Interviewer: The target is a phage tail protein from Clostridia, possibly just one domain of it.

Target sequence: MAVYFGTNKVLDNGVAGTSLVLGHADTHSANGTDPITPESIGAAPTQHTHTYAAVPTVQTVTIPVSGWTSYSFGCTQTVSVTGMRGTSLVIVTAHPDSYDPYMAARVRCTVQGWEALTFSSRRIPSEDLMVNVMILG

Starting minibinder: GDDDDDEDDKKLFIRFGDFADDYLEELLEKNPDGSIEELMEIFKKAIEELLNNIYKQNKDKGFFSEEVLEAALEEMTEYFKEYFSQ

Computed backbone of the complex, before any changes:
Amino acid sequence: MAVYFGTNKVLDNGVAGTSLVLGHADTHSANGTDPITPESIGAAPTQHTHTYAAVPTVQTVTIPVSGWTSYSFGCTQTVSVTGMRGTSLVIVTAHPDSYDPYMAARVRCTVQGWEALTFSSRRIPSEDLMVNVMILG
Amino acid sequence: GDDDDDEDDKKLFIRFGDFADDYLEELLEKNPDGSIEELMEIFKKAIEELLNNIYKQNKDKGFFSEEVLEAALEEMTEYFKEYFSQ
């Protein structure tokens, strides 16, 4: 099995029902230099023949400056997000009031899972950040 | 459980793409004279730290197992090898 960064590959961890997906295209809006929100997901859930039109939810989530954990080359923080699942189709964008500090710290969403998102950055942001999280399904 | 809801509860999606590119760029800037072996070791250790932090933050939620941690480390190691094989 090979991992290709920049591809949307779903990985099972060898345990039934666990998936790990690595991809570039779905995270371009989180990279912040050129957020392409509608096209960044690439596919509406409509190609699922029975995908009910789940009502999209939009949340503004705060990523507090005090919550970052440092490691050798950057920082990470996990925040609670109501309704989030690892299989969700999601768009994450910096709130307009946070564009500059979000981009300066090079923040991006790196993990999504049960009721949570994890953000990673190259440095601790200069202030609390707000991000908009849209869960499409 | 043994239904689809239990499987969804165990799933996560890791987006390392652009982050990994930036990370490798930082690694090279901090270690301009490093051998490929040294860079691989530094990369693996840093990613291990990152993934362990995420694991500790999420293990009680049941979707980030040690098997997923190991799989993610393997995938990031392959990414590193491809990055430097060019």
């Amino acid at each position: 099995m090979a991992v290709y960064f920049g591809t949307n590959k779903v990985l099972d961890n060898g345990v039934a029902g666990t998936s790990l997906v690595l991809g570039h295209a779905d995270t371009h809006s989180a990279n912040g230099t050129d957020p392409i929100t509608p096209e960044s997901i690439g596919a509406a859930p409509t190609q699922h023949t029975h995908t009910y039109a789940a009502v999209p939810t939009v949340q503004t989530v705060t990523i507090p400056v005090s919550g970052w954990t440092s490691y050798s080359f950057g920082c990470t923080q996990t925040v609670s997000v109501t309704g989030m699942r690892g299989t969700s189709l999601v768009i994450v964008t910096a709130h307009p009031d946070s564009y500059d500090p979000y981009m300066a710290a090079r923040v991006r969403c790196t993990v999504q899972g049960w009721e949570a998102l994890t953000f990673s950055s190259r440095r601790i942001p200069s202030e609390d950040l707000m991000v908009n999280v849209m869960i499409l399904g | 459980g043994d239904d689809d809801d239990d499987e969804d509860d165990k799933k996560l999606f890791i987006r390392f793409g652009d982050f990994a590119d930036d990370y490798l760029e930082e690694l090279l800037e901090k270690n301009p004279d490093g051998s490929i072996e040294e860079l691989m070791e530094i990369f693996k250790k840093a990613i291990e730290e990152l993934l362990n932090n995420i694991y500790k933050q999420n293990k009680d939620k049941g979707f980030f197992s040690e098997e997923v941690l190991e799989a993610a480390l393997e995938e990031m190691t392959e990414y590193f090898k491809e990055y430097f094989s060019q």

Designer: All structures and effects on binding here are computed rather than measured, and they may be mistaken.

Interviewer: What is the expected effect of the binder mutation Y23D?

Designer: Binding is expected to stay about the same. In the binder's first helix, Y23 rests against the target's F73. Aspartate keeps that contact and also touches and hydrogen-bonds to the target's Y71. The pose shifts, bringing binder F13 and V68 against target Y4 and M1. Perhaps the cost of placing a charge beside aromatic rings offsets these gains. The starting design remains the reference.

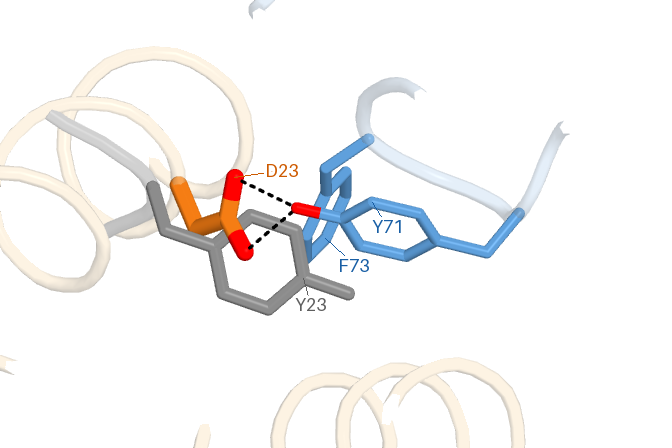
Y23D beside target Y71 and F73, with the old side chain in gray, the new one in orange and target residues in blue. Here and below, any dashes link polar atoms that lie close in one sampled model; the text goes by what most predictions agree on, which may be fewer bonds.

Interviewer: Does E75P make the binder less effective?

Designer: Yes, it is predicted to be less effective. E75, in the binder's third helix, has no steady contact with the target, yet the proline variant has no reliable docked position. Proline lacks the backbone NH that a helix uses for hydrogen bonding, so it may disturb the fold. The reference keeps E75.

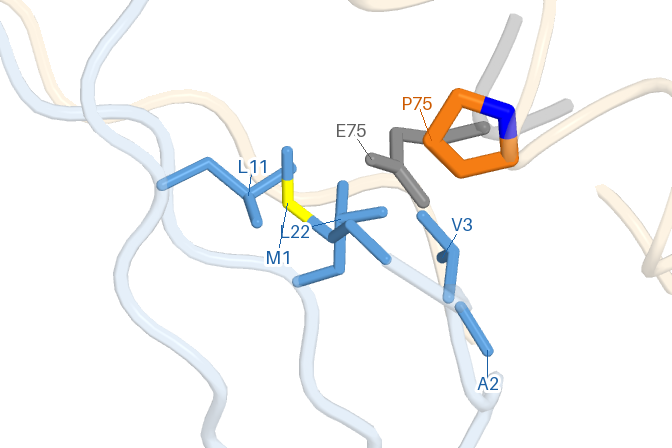
E75P laid onto the earlier design's pose, with target M1, A2, V3, L11 and L22.

Interviewer: Is the Y23M variant a weaker or stronger partner for the target?

Designer: Much stronger, the prediction suggests. Where tyrosine meets only the target's F73, methionine lies against both Y71 and F73, and the adjusted pose brings binder F64 onto target V111. Aspartate reaches both rings too, so contact alone isn't the explanation. A flexible, nonpolar side chain probably suits this aromatic patch better. Y23M becomes the reference.

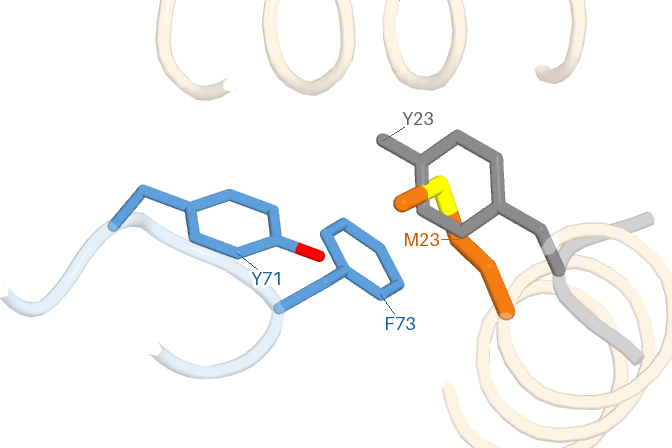
Y23M with target Y71 and F73.

Interviewer: What should N58D do to binding?

Designer: It is expected to weaken it greatly. N58, in the binder's second helix, sits against the target's T78 and hydrogen-bonds to T78 and T118. With aspartate, the complex can't be placed with confidence. The shapes are similar, but aspartate gives up the amide's hydrogen-bond donor and adds a charge, either of which could be costly against these threonines. N58 stays.

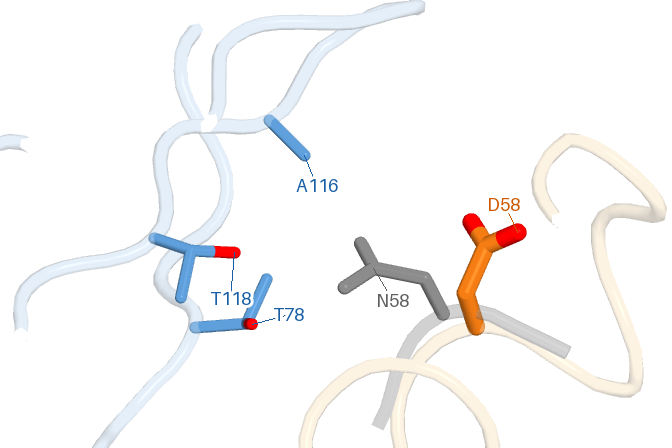
N58D laid onto the earlier design's pose, with target T78, A116 and T118.

Interviewer: Does R15M reduce the binder's effectiveness?

Designer: Yes, sharply, according to the prediction. R15 lies in the loop before the first helix. Its backbone hydrogen-bonds to that of the target's T110, and it also leans on T110 and hydrogen-bonds to Q112. Methionine keeps only the backbone link. As the binder moves, its F16 meets target F5, but its F64 leaves target V111. Backbone pairing alone seems insufficient here, and arginine is retained.

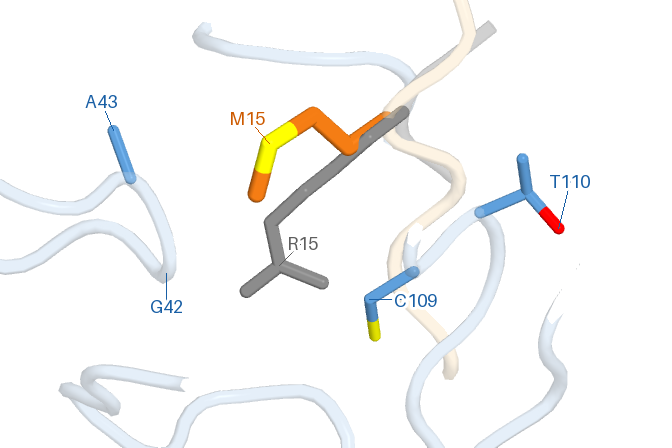
R15M near target C109 and T110, with the old binder laid onto the new pose.

Interviewer: Would E26Y give a weaker or a stronger partner?

Designer: A far weaker one, as modelled. E26, in the first helix, touches the target's F73 and R122 and forms a salt bridge with R122. Tyrosine touches both but has no negative charge to pair with the arginine, which is the likely problem. In the shifted pose, binder N58 also stops pressing on target T78, and binder F64 loses target V111. The mutation is dropped.

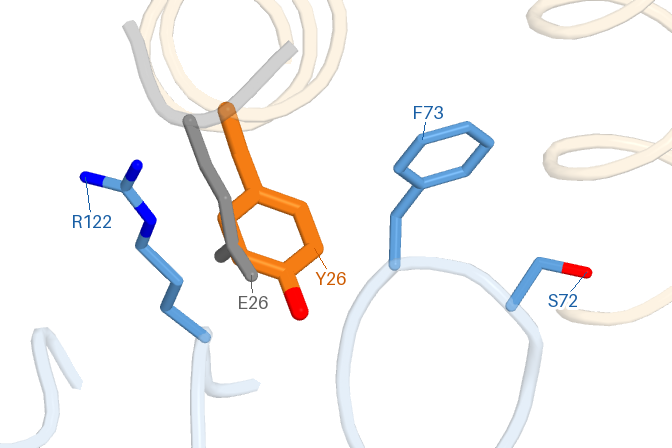
E26Y with target S72, F73 and R122.

Interviewer: And what effect is expected from E26D?

Designer: Essentially no change in predicted binding. Aspartate is shorter than glutamate, but it still touches the target's F73 and R122 and preserves the salt bridge. The pose moves and binder I14 comes off target V111, with no evident net cost. Charge seems to matter more than exact length. With nothing gained, the reference keeps E26.

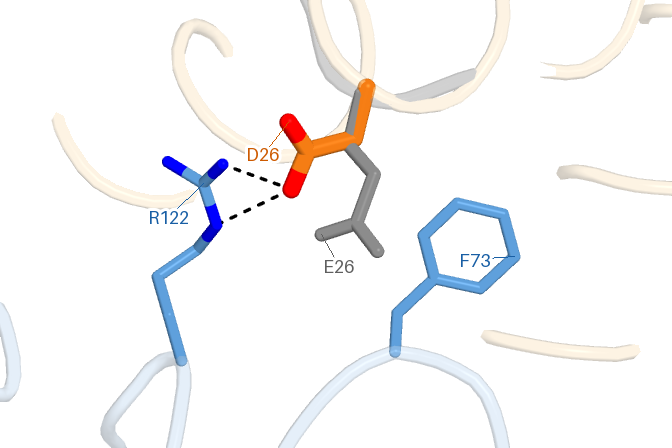
E26D with target F73 and R122, the old binder laid onto the new pose.

Interviewer: Is the binder less effective with K10G?

Designer: Yes, it is computed to be much less effective. Neither lysine nor glycine makes a lasting target contact from this spot in the binder's opening loop, so local contacts don't explain it. Glycine may loosen the loop. The pose changes, separating binder M23 from target Y71 and binder K61 from target A116, and breaking the hydrogen bond from binder N58 to target T118. K10 stays.

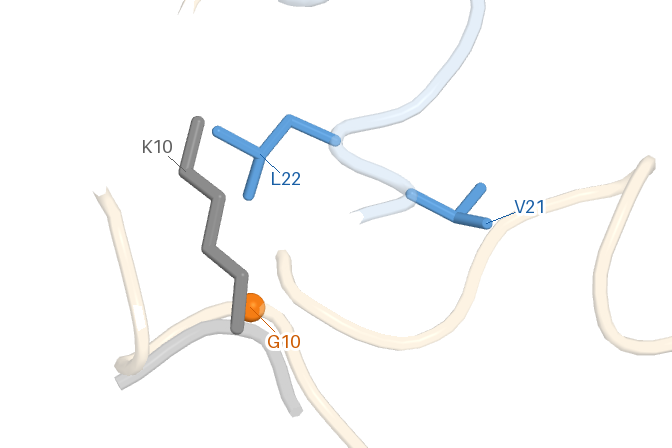
K10G with target V21 and L22, the old binder laid onto the new pose.

Interviewer: Is the R15Y variant a weaker or stronger partner?

Designer: Far weaker, it appears from the model. Like arginine, tyrosine pairs backbones with the target's T110, rests on it and hydrogen-bonds to Q112, and it even adds packing against Q112. The pose shifts and binder F19 loses target R108, but the contacts at position 15 don't account for the drop. Since methionine also fares badly, arginine's charge or shape may matter. R15 is kept.

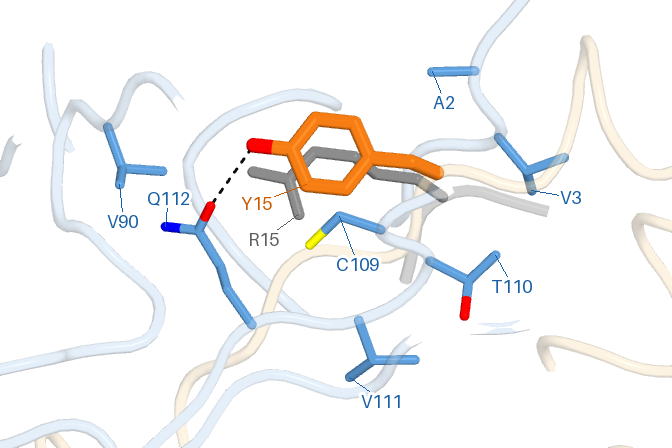
R15Y with target residues including V90, T110, V111 and Q112.

Interviewer: How is E26A expected to affect binding?

Designer: It is expected to diminish binding greatly. Alanine still touches the target's F73 but loses R122 altogether, salt bridge included. The binder resettles, its D9 pairing with target R85 and its D18 meeting target R108, while its F19, F63 and F64 lose target R108, A116 and V111, respectively. This again points to a need for an acid at position 26, and the reference is unchanged.

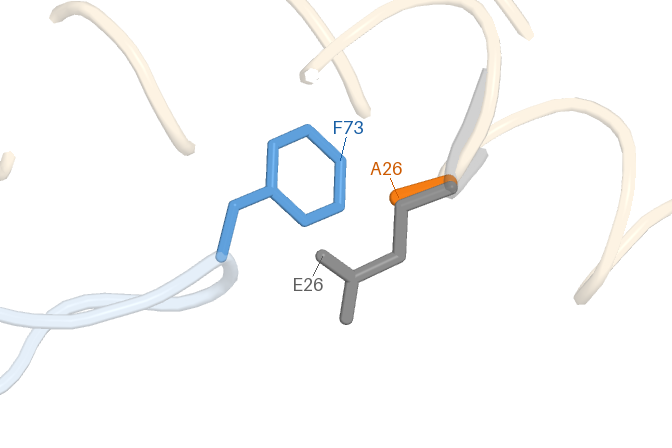
E26A with target F73, the old binder laid onto the new pose.

Interviewer: Does E26P leave the binder less effective?

Designer: Yes, much less, by prediction. Proline touches the target's R122 without a salt bridge, loses F73 and may distort the helix as well. New contacts appear, including binder D9 with target R85 and binder Q57 with target T76. However, binder R15 loses its hydrogen bond to target Q112, and binder L50 and F64 come away from target T76 and V111. Glutamate stays.

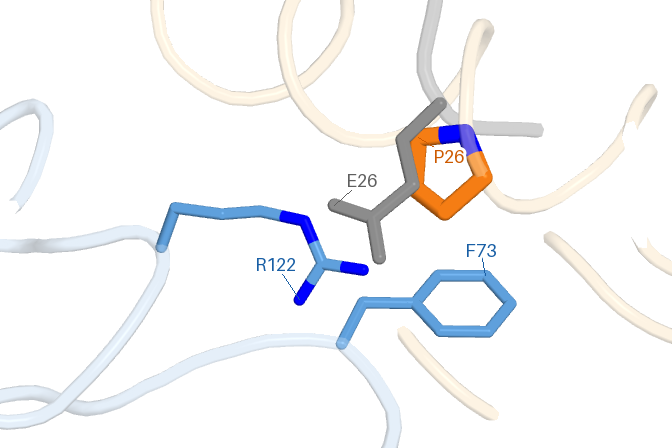
E26P with target F73 and R122.

Interviewer: Does D8P make a weaker or stronger partner?

Designer: A much weaker one, in the model. D8, in the opening loop, only grazes the target's T87, and proline makes no steady contact. The binder shifts, its M23 and F64 leaving target Y71 and V111, and its N58 losing the hydrogen bond to target T118. Such a faint local contact hardly explains this, so the loop's shape or charge may be involved. D8 is retained.

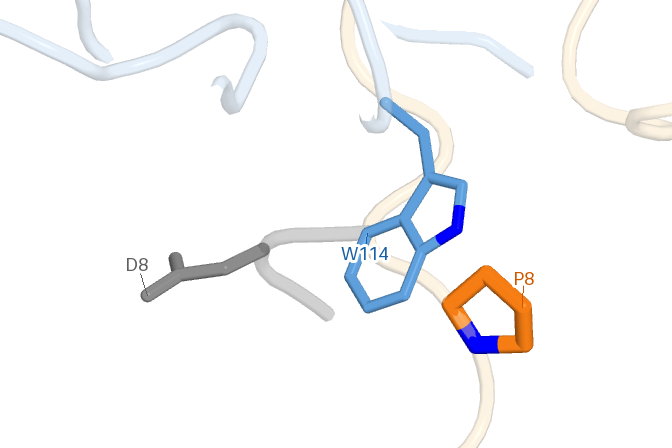
D8P with target W114, the old binder laid onto the new pose.

Interviewer: What is the expected effect of D8T?

Designer: A large loss of binding is expected. Threonine also lacks aspartate's light touch on the target's T87, and binder F64 slips off target V111 as the pose changes. Proline's rigidity therefore can't be the whole story at this position. Both replacements remove a negative charge, a possible cause that the contacts can't confirm. The reference keeps D8.

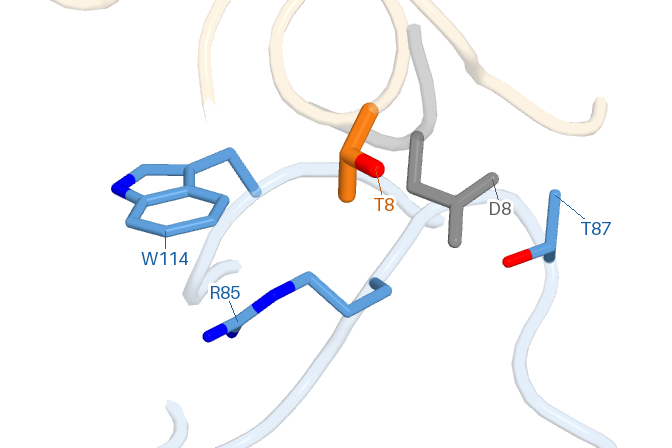
D8T with target R85, T87 and W114.

Interviewer: Does E25K make the binder less effective?

Designer: Yes, it is predicted to be far less effective. E25, in the first helix, forms a salt bridge with the target's R106. With lysine, no dependable pose emerges. Reversing the charge beside an arginine probably turns attraction into repulsion. E25 stays.

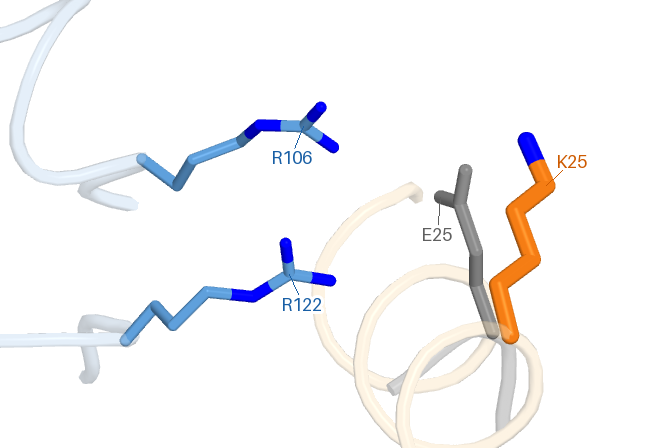
E25K laid onto the earlier design's pose, with target R106 and R122.

Interviewer: Is the F19Y variant a weaker or stronger partner?

Designer: Stronger, the prediction indicates. F19, in the first helix, nestles against the target's R108, T110, S120 and S121. Tyrosine keeps all of these, adds packing against Y71, and hydrogen-bonds to Y71 and the backbone of S121. Its hydroxyl seems to find polar partners while the ring goes on filling the site.

The pose adjusts too. Binder D18 packs against target R108 and binder E25 gains a salt bridge to target R122, although binder M23 leaves target F73 and binder N53 loses its hydrogen bond to the backbone of target S70. F19Y joins Y23M in the new reference.

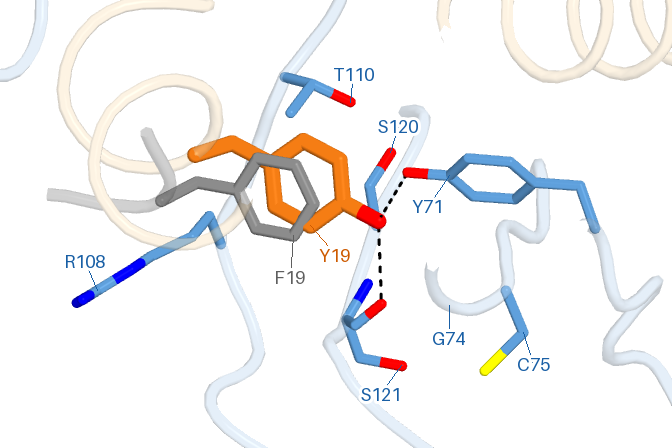
F19Y with target residues including Y71, R108, T110, S120 and S121.

Interviewer: What should we expect from D9L?

Designer: Binding is expected to fall steeply. The binder's D9, in the opening loop, lies against the target's W114. Leucine might seem a natural neighbor for tryptophan, but the variant yields no trustworthy pose. The contact doesn't reveal why, though the loop may depend on aspartate's charge or its backbone preferences. D9 is kept.

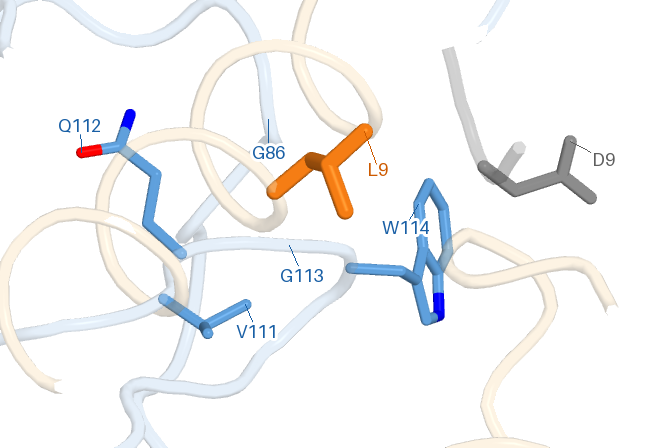
D9L laid onto the earlier design's pose, with target G86, V111, Q112, G113 and W114.

Interviewer: Is the binder less effective with D22Y?

Designer: Yes, far less, as computed. D22, in the first helix, forms salt bridges with the target's R106 and R108, plus a backbone hydrogen bond to R122. Tyrosine merely rests against R106 and R122. In the altered pose, binder M23 trades target Y71 for F73, and binder N53 and Q57 gain hydrogen bonds to target S70 and T76. Meanwhile, binder D18 loses target R108 and binder E25 loses its salt bridge to target R122. Removing an acid from this cluster of arginines is the likely cost, and D22 stays.

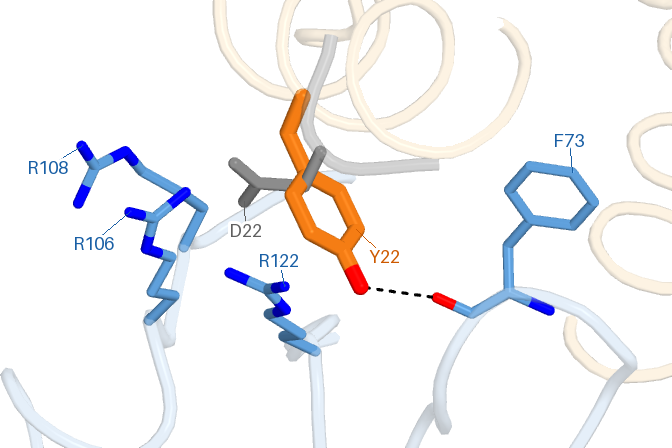
D22Y with target F73, R106, R108 and R122.

Interviewer: Which candidate is best overall?

Designer: F19Y/Y23M, which is predicted to bind far better than the starting design and has a confidently modelled interface.

Final sequence: GDDDDDEDDKKLFIRFGDYADDMLEELLEKNPDGSIEELMEIFKKAIEELLNNIYKQNKDKGFFSEEVLEAALEEMTEYFKEYFSQ

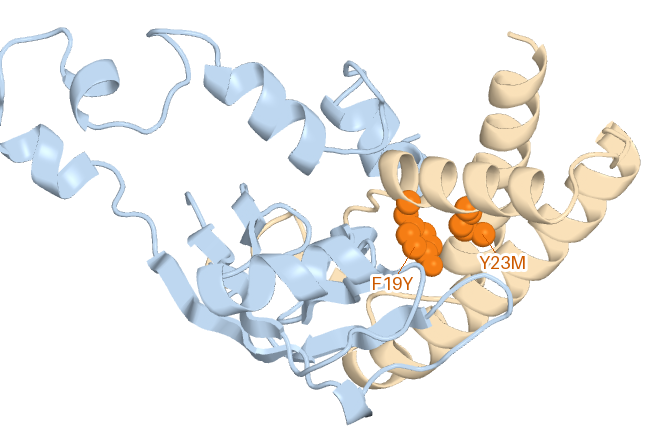
The final complex, with the target in pale blue, the binder in pale orange and the side chains that differ from the start as orange spheres.

Interviewer: What does this target want from a binder?

Designer: The predictions favor acids at binder positions 22, 25 and 26, facing the target's R106, R108 and R122, with glutamate or aspartate serving at 26. Near the target's Y71, they favor flexible, nonpolar methionine at 23 and tyrosine at 19, which combines packing with hydrogen bonds.

They also favor the neutral amide of binder N58 against target T78 and T118, and arginine at 15, where the binder's F13 and R15 pair backbones with target Q112 and T110. Binder I14, L50, I54, F63 and F64 supply nonpolar packing around target V111, T76 and W114, though their importance is untested by mutation.

The predictions argue against removing or reversing the charges that face the arginines, adding a charge at 58, or putting proline in the helices. They also favor leaving the binder's D8, D9 and K10 alone, since even residues with little or no target contact can matter to the modelled complex.